Target, FMN reductase from Hyphomicrobiales: MTDRPKLGVIVSSAREGRFADRVLAWTLKGLAADGRFDPEIIDPREYRVTLWHGDMQADDMSRLKATLDACAAFIVIAAEYNHSYPAAVKSLIDAGKTEWEAKPVAFVSYGGVSGGLRSVEALRLVFAELHAVTLRDTVSMAMPFQRMNENGELADGEMADRALALVLNRLEWWTSALSAARAATPYSLSAGGRSARG

Starting binder, an 83-residue minibinder: GIVDEFVQRLEDAGVDLSESVIEKLQEVESLLSAEDLDIIADMMSNGPEPPIEDFDKAMDNVKKAFEESGLDYEEFKKELFGQ

Modelled complex:
Amino acid sequence: MTDRPKLGVIVSSAREGRFADRVLAWTLKGLAADGRFDPEIIDPREYRVTLWHGDMQADDMSRLKATLDACAAFIVIAAEYNHSYPAAVKSLIDAGKTEWEAKPVAFVSYGGVSGGLRSVEALRLVFAELHAVTLRDTVSMAMPFQRMNENGELADGEMADRALALVLNRLEWWTSALSAARAATPYSLSAGGRSARG
Amino acid sequence: GIVDEFVQRLEDAGVDLSESVIEKLQEVESLLSAEDLDIIADMMSNGPEPPIEDFDKAMDNVKKAFEESGLDYEEFKKELFGQ
Repeated sequence: MTDRPKLGVIVSSAREGRFADRVLAWTLKGLAADGRFDPEIIDPREYRVTLWHGDMQADDMSRLKATLDACAAFIVIAAEYNHSYPAAVKSLIDAGKTEWEAKPVAFVSYGGVSGGLRSVEALRLVFAELHAVTLRDTVSMAMPFQRMNENGELADGEMADRALALVLNRLEWWTSALSAARAATPYSLSAGGRSARG
Repeated sequence: GIVDEFVQRLEDAGVDLSESVIEKLQEVESLLSAEDLDIIADMMSNGPEPPIEDFDKAMDNVKKAFEESGLDYEEFKKELFGQ
């Protein structure tokens, strides 16, 4: 059976020359070696995400929402810009509504001395509003800029590899639990109690 | 000089450089450009990162300065990024 859960790997930066491409390559190699998930790259450039969603092409918006809906879980590759997340990822997240509900979200972050953790903390609040569950365990890369080459190979990366392994173990647990819950009772029905009437 | 400005900028952003890094940069200061050091500081600070190709070029210029001066660039790089 071909039922590896689909995992959306969201790129947070849309800038030309973004370092996120190296972190993405690293993440995808780790996911492939692990083998438990079916990764789907969710890149704001690919969907031509704009500040004003009304300016997006209808096909791009429809594809993005369908892709988000099909994912059972997410990893956000979180860059840190000015103590927070880049504008591009916020616009991408805002394009979805129910597509996030009752799904787990993990983080692979990077930045300067903070390792991108301030961006992660700001994103936790965003996902909480959208009824997603963010994982406590993260991969965080402080100052990765000369340790990671263009192919996503990270020098002295054993700690990051172990952090990813833990994240993927916990992500599998949450994905399984929440997918079963959604299959048993659609999340849209969870706000109201069922009547005892038969 | 430009090294003193670079060090101050990084310290203001919460990045503490070792005395070894500062001394090595001072030794090659005449071979460095302020533009290259600004790009490196941009990457090391918590603002939007510069394009990777601009950063790689800036680091290559620093590497050349170290090689022309007989200093160990790889050791400097590890110290600069705290690795």

The site on the target is built mostly from loops. One stretch runs from S13 to R22, a second from E80 to H83, a third from Y110 to R118 and a fourth from A142 to R147. Together they offer charged side chains, aromatic rings and backbone groups that can form hydrogen bonds.

All structures and binding effects here are computed predictions, not measurements. Each design mutates the binder and is compared with the template, meaning the best design so far. The first template is the starting binder, which the prediction cannot place reliably on the target.

## Design 1: E49T

Q: Is E49T a good idea or a bad idea for binding?

A: A bad idea; predicted binding drops. A long, acidic side chain in a binder loop becomes short and neutral. Neither version has a reliable pose, so contacts cannot explain the drop. The template stays.

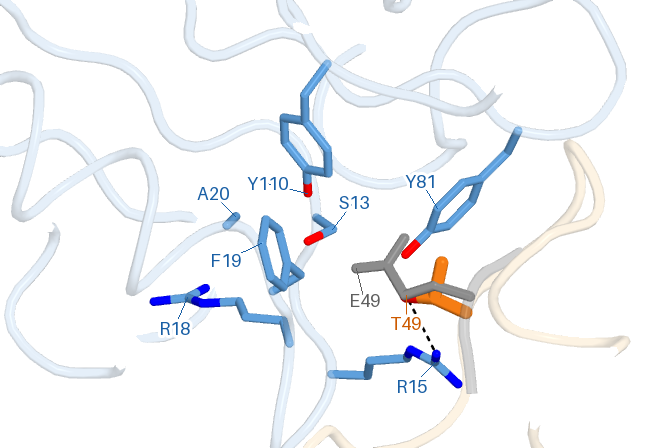
E49T near target R15, F19, Y81 and Y110, with the old side chain gray, the new one orange and target residues blue. Throughout, dashed lines are the polar contacts of just the one model drawn; the text follows the consensus of the predictions, so the two can differ.

## Design 2: Q83R

Q: How does Q83R fare against the template?

A: About equally, by prediction. A positive charge on the binder's last residue leaves its placement as uncertain as before, and the mutation is not kept.

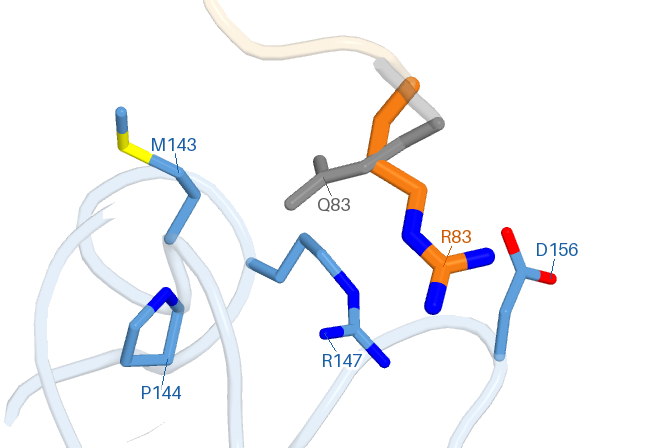
Q83R with target M143, P144 and R147.

## Design 3: N46D

Q: Is N46D predicted to bind less well than the template?

A: No, better binding is expected, and a well-defined pose appears. In its binder loop, D46 forms a salt bridge with target R118 and hydrogen-bonds to S114 and the backbone of G112, against which it rests. Its own backbone pairs with that of target N82.

Aspartate is nearly the same shape as asparagine, so the added charge is the likely cause. Its attraction to R118 apparently outweighs repulsion from the target's nearby E80. This design becomes the template.

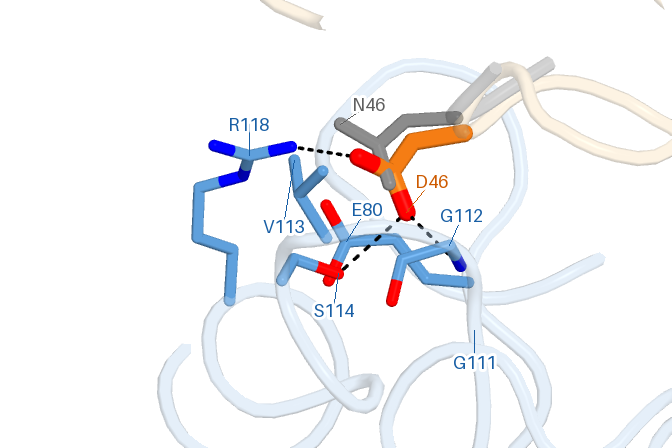
N46D with target E80, G112, S114 and R118.

## Design 4: D46Y

Q: Is D46Y predicted to bind more strongly?

A: No, it is predicted to bind far more weakly, and the pose becomes uncertain again. Tyrosine cannot form the salt bridge with target R118, and its ring is probably too bulky for the space beside G112 and S114. D46 stays.

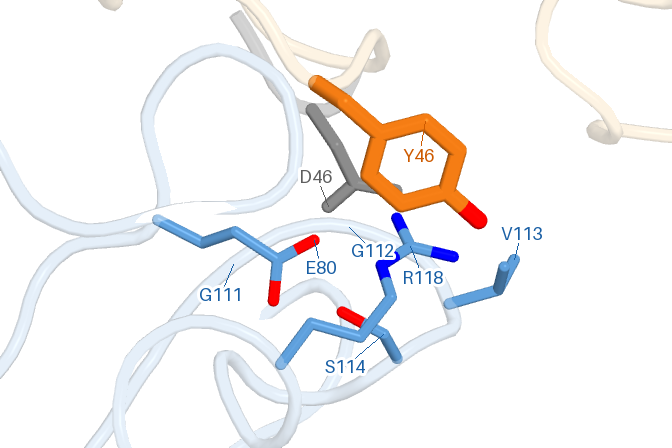
D46Y with target E80, G112, S114 and R118.

## Design 5: P48V and I52Y

Q: P48V with I52Y: good idea or bad idea?

A: Good idea; predicted affinity rises sharply. Loop residue V48 lies against target R15 and Y81, as proline did. In binder helix 4, Y52 keeps isoleucine's backbone hydrogen bond to target G17 and its contact with F19 and R22. It also reaches target F145, touching it and hydrogen-bonding to its backbone and to Q146.

Elsewhere, binder M44 and D46 gain hydrogen bonds to the backbone of target V113, and binder G47 to that of N82. The losses include a salt bridge between binder D56 and target R22. Tyrosine's reach may help, as may a loop freed from proline, but neither mutation is tested alone. Both enter the template.

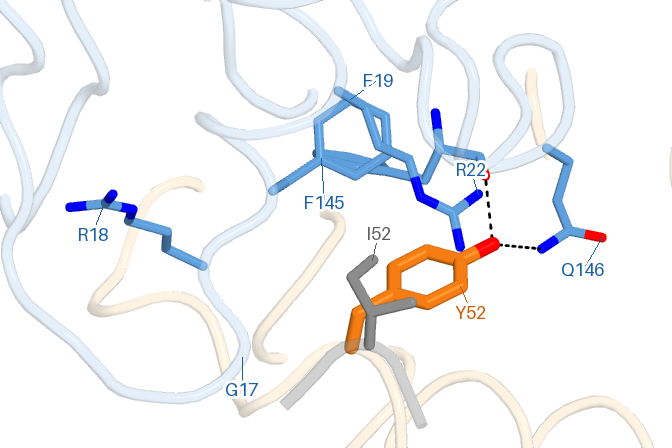
I52Y with target G17, F19, R22, F145 and Q146.

## Design 6: E49L

Q: How does E49L compare with the template?

A: It fares far worse in the prediction. Binder E49 hydrogen-bonds to target Y81, Y110 and the backbone of F19. Leucine still lies against both tyrosines, adds contact with F145 and keeps the backbone bond to R15, but its side chain cannot hydrogen-bond. Neighbouring binder residues G47, V48 and Y52 lose contacts too. Hydrophobic contact seems a poor substitute for the carboxylate, and E49 stays.

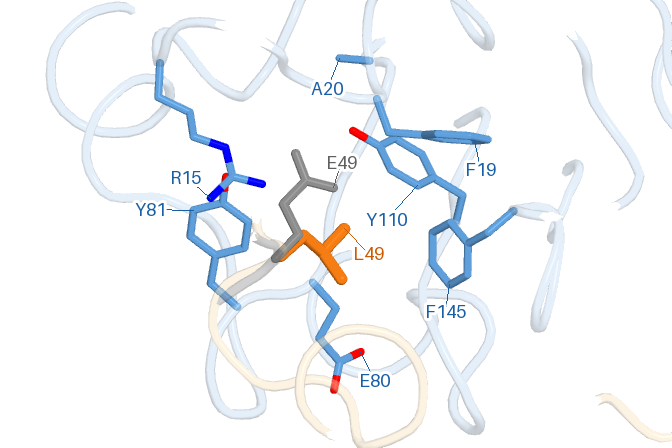
E49L with target R15, F19, Y81, Y110 and F145.

## Design 7: D46E

Q: Is weaker binding expected from D46E?

A: Yes, weaker binding is predicted. Glutamate preserves the salt bridge with target R118 and most of the hydrogen bonds. However, binder residues 46 and 44 both lose their bonds to the backbone of target V113, and binder Y52 loses its snug contact with F145. The extra carbon probably nudges the loop out of place, so charge alone seems insufficient. The template keeps D46.

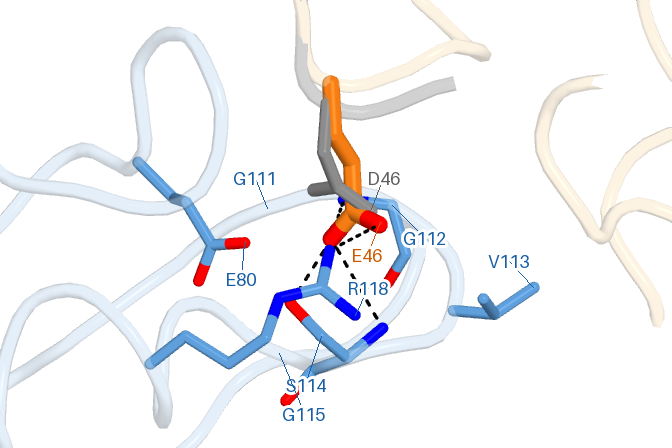
D46E with target G112, V113, S114 and R118.

## Design 8: M44E and K77L

Q: Does the prediction show stronger binding for M44E with K77L?

A: No, much weaker binding is predicted, with no dependable pose. In the template, M44 of helix 3 rests against target M143, while K77 of helix 5 touches and hydrogen-bonds to target Q146. Glutamate would put a charge against a nonpolar surface, and leucine cannot make lysine's hydrogen bond. Either could contribute, and neither is kept.

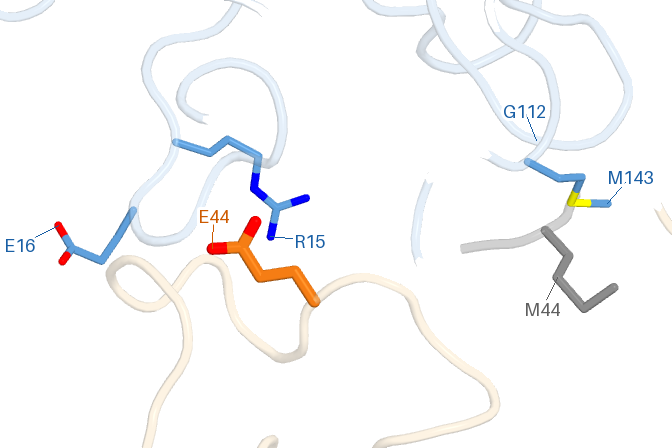
M44E, laid onto the earlier design's pose, with target R15, E16, G112 and M143.

## Design 9: A13I and E49D

Q: Is combining A13I and E49D a good idea for binding?

A: No; predicted binding drops steeply. Position 13, in binder helix 1, only grazes target V113 with either side chain. D49 keeps hydrogen bonds to target R15 and Y81 but loses those to Y110 and the F19 backbone. Binder V15 also slips away from target V113 and M143, and regaining the salt bridge from binder D56 to target R22 does not compensate.

Aspartate may be too short here, though the bulkier I13 could also be disturbing V15. The template is unchanged.

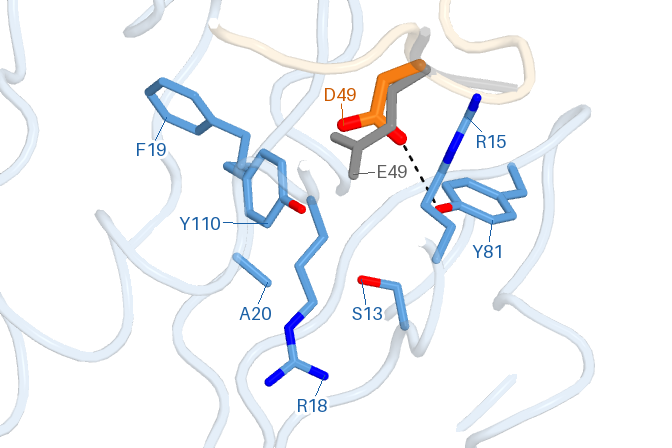
E49D with target R15, F19, Y81 and Y110.

## Design 10: M43S and F81I

Q: How does the variant with M43S and F81I fare?

A: Far worse, as modelled. In binder helix 3, S43 still touches target F145, but with a much smaller side chain. In helix 5, I81 keeps phenylalanine's contact with target Q146 and loses that with M143. Binder V15 also parts from M143. Less nonpolar coverage of this target loop is a plausible cause, though the two effects cannot be separated. Both mutations are dropped.

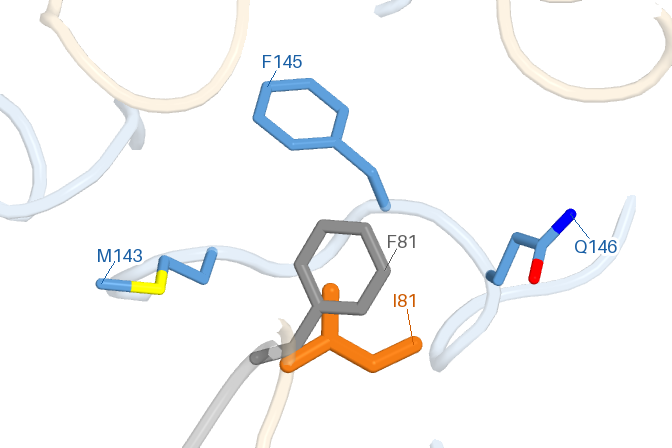
F81I with target M143, F145 and Q146.

## Design 11: G47F

Q: Is G47F predicted to bind less well?

A: No, comparable binding is expected. This binder loop position trades glycine's backbone hydrogen bond with target N82 for phenylalanine's contact with the same residue. There seems to be room for a ring but little to gain from it. G47 stays.

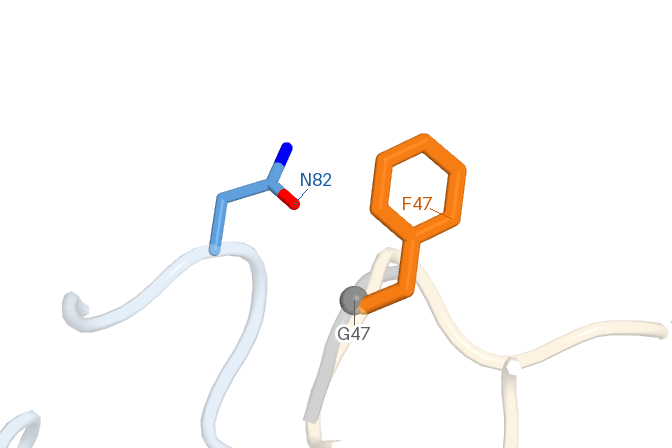
G47F with target N82.

## Design 12: V48R and Q83E

Q: Is V48R with Q83E predicted to bind more strongly?

A: No, far more weakly, according to the prediction. Valine lies against target R15, whereas R48 brings a like charge close to it. R48 still touches target Y81, but binder E49 loses its hydrogen bond to that tyrosine. At the binder's end, E83 stays against target R147 but lacks glutamine's hydrogen bond to the M143 backbone. Repulsion and the lost bonds may all contribute. Neither mutation is kept.

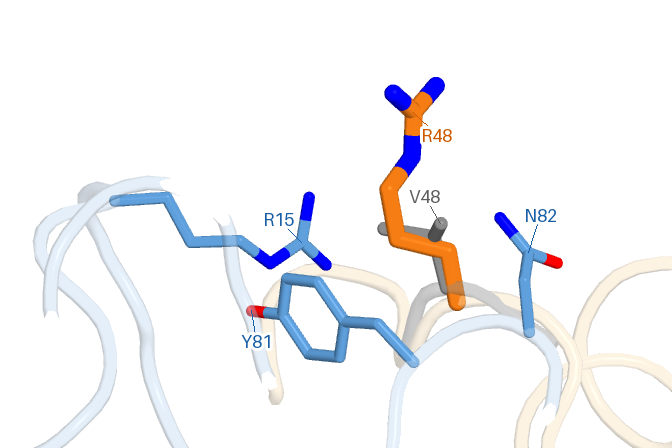
V48R with target R15, Y81 and N82.

## Design 13: V48M and E49R

Q: V48M together with E49R: good or bad for binding?

A: Bad; predicted binding falls greatly and the binder can no longer be placed reliably. Methionine lengthens the side chain beside target R15 and Y81. Arginine replaces an acceptor of hydrogen bonds from target Y81 and Y110 with a bulky, positive donor. That reversal is the likelier cause, given the other results at position 49, but it is not isolated. The template stands.

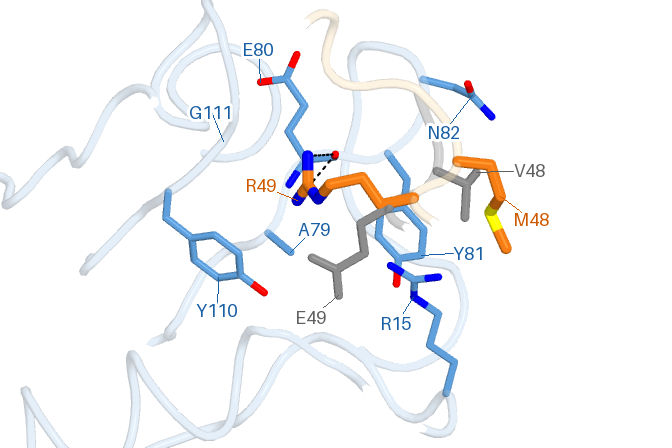
V48M and E49R with target R15, E80, Y81 and Y110.

## Design 14: M43Y

Q: Briefly, how does M43Y fare against the template?

A: It fares better in the prediction. Like methionine, Y43 lies against target F145 from binder helix 3. It gains no new partner, and binder G47 loses its backbone bond to target N82, so the contacts alone do not explain the gain. A broad aromatic ring may simply fit phenylalanine better. This design becomes the template.

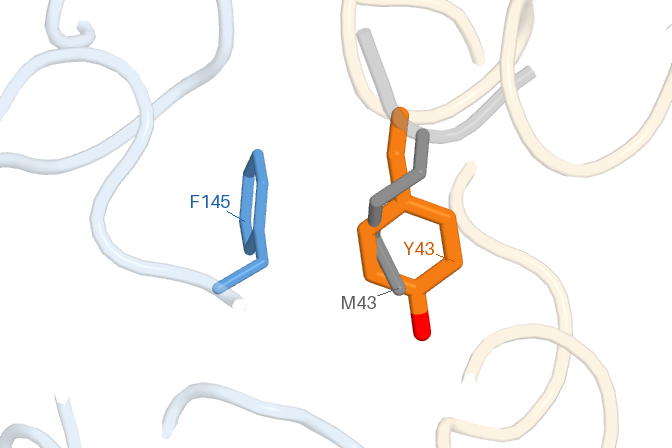
M43Y with target F145.

## Design 15: K77R

Q: Is K77R expected to weaken binding?

A: No, similar binding is expected. Both long, basic side chains reach from binder helix 5 to lie against target Q146. Binder Y52 loses its hydrogen bond to Q146 with no evident cost. The template keeps K77.

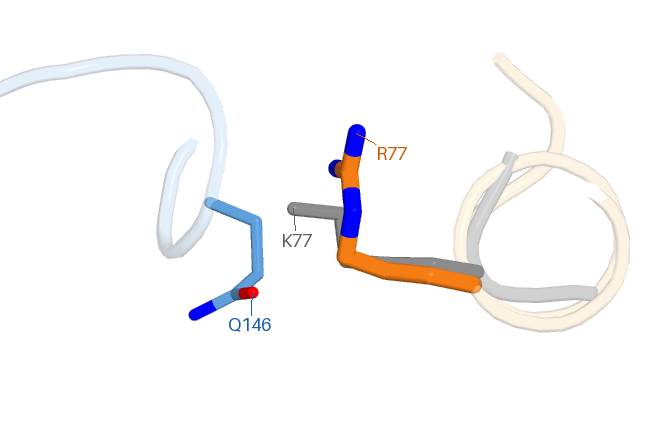
K77R with target Q146.

## Design 16: D56Q

Q: Is D56Q predicted to tighten binding?

A: No, the prediction is comparable to the template's. Neither side chain at this position in binder helix 4 makes lasting contact with the target, which may be why removing the charge matters little. The bond from binder Y52 to target Q146 again disappears. D56 stays.

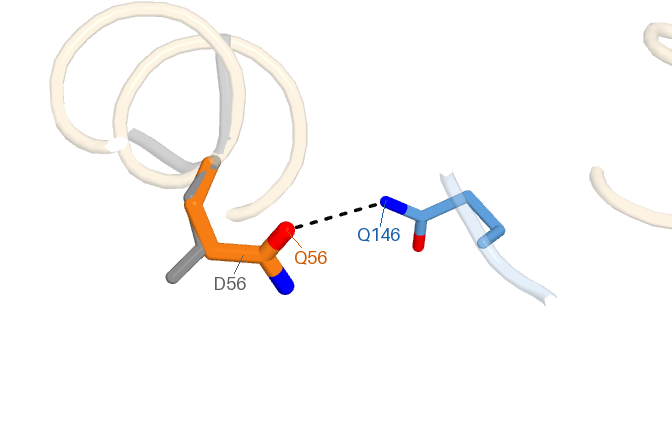
D56Q with target Q146.

## Design 17: Y43T

Q: Good idea or bad idea: Y43T?

A: Bad idea; predicted binding drops sharply. Threonine still touches target F145 but offers much less surface. Binder V48 also loses contact with target R15, and binder Y52 its bond to Q146. With tyrosine ahead of methionine and threonine far behind tyrosine, this position seems to reward a large side chain. Y43 stays.

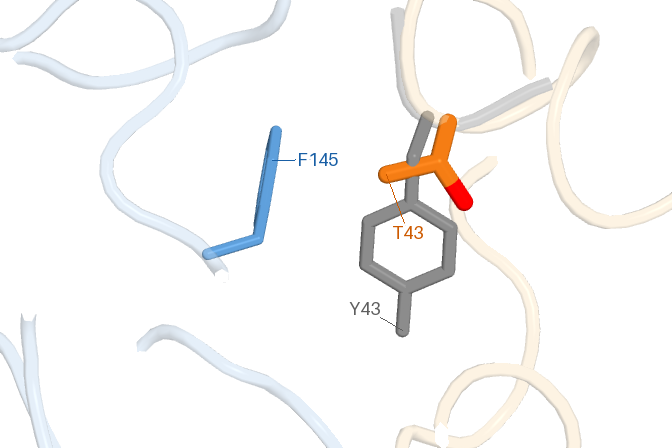
Y43T with target F145.

## Design 18: G47K

Q: How does G47K fare beside the template?

A: About equally, as computed. Glycine and lysine both only brush target E80, Y81 and N82, and the new positive charge forms no salt bridge with E80. Like G47F, this suggests a tolerant position. The mutation is not kept.

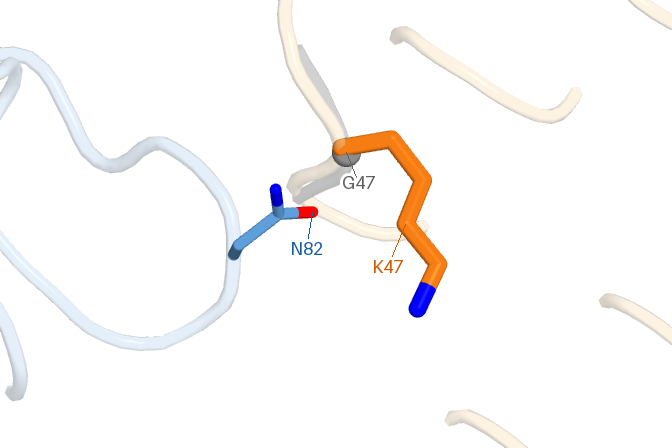
G47K with target N82.

## The best design

Design 14 is the best overall, carrying M43Y, N46D, P48V and I52Y. It is predicted to bind far better than the starting binder, with a confidently modelled interface.

Its sequence: GIVDEFVQRLEDAGVDLSESVIEKLQEVESLLSAEDLDIIADYMSDGVEPPYEDFDKAMDNVKKAFEESGLDYEEFKKELFGQ

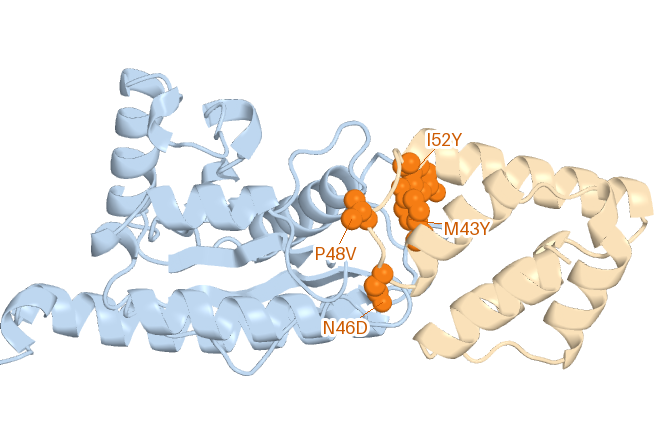
The final complex, with the target pale blue, the binder pale orange and side chains that differ from the start as orange spheres.

## What this target wants

The predictions favor two acidic anchors of different lengths in the binder's loop. Position 46 suits aspartate, which pairs with target R118 and hydrogen-bonds along G112 to S114. Position 49 suits glutamate, which reaches target Y81, Y110 and the F19 backbone.

Around these anchors, they favor aromatic and nonpolar side chains. Tyrosine at binder position 43 meets target F145. Tyrosine at 52, spanning target F19, R22 and F145, is favored together with valine at 48, beside R15 and Y81. Binder V15, M44 and F81 cover target M143, while F55 and K77 lie against Q146 and Q83 against R147, though their separate contributions are not established. Positions 47, 56 and 77 tolerate the single mutations tried without predicted gain.

The predictions argue against lengthening D46 or making it aromatic, removing the carboxylate at 49, and shrinking the side chain at 43. Paired mutations also suggest avoiding a shorter acid at 49, positive charge beside target R15, and charged or smaller replacements for the nonpolar residues against target M143.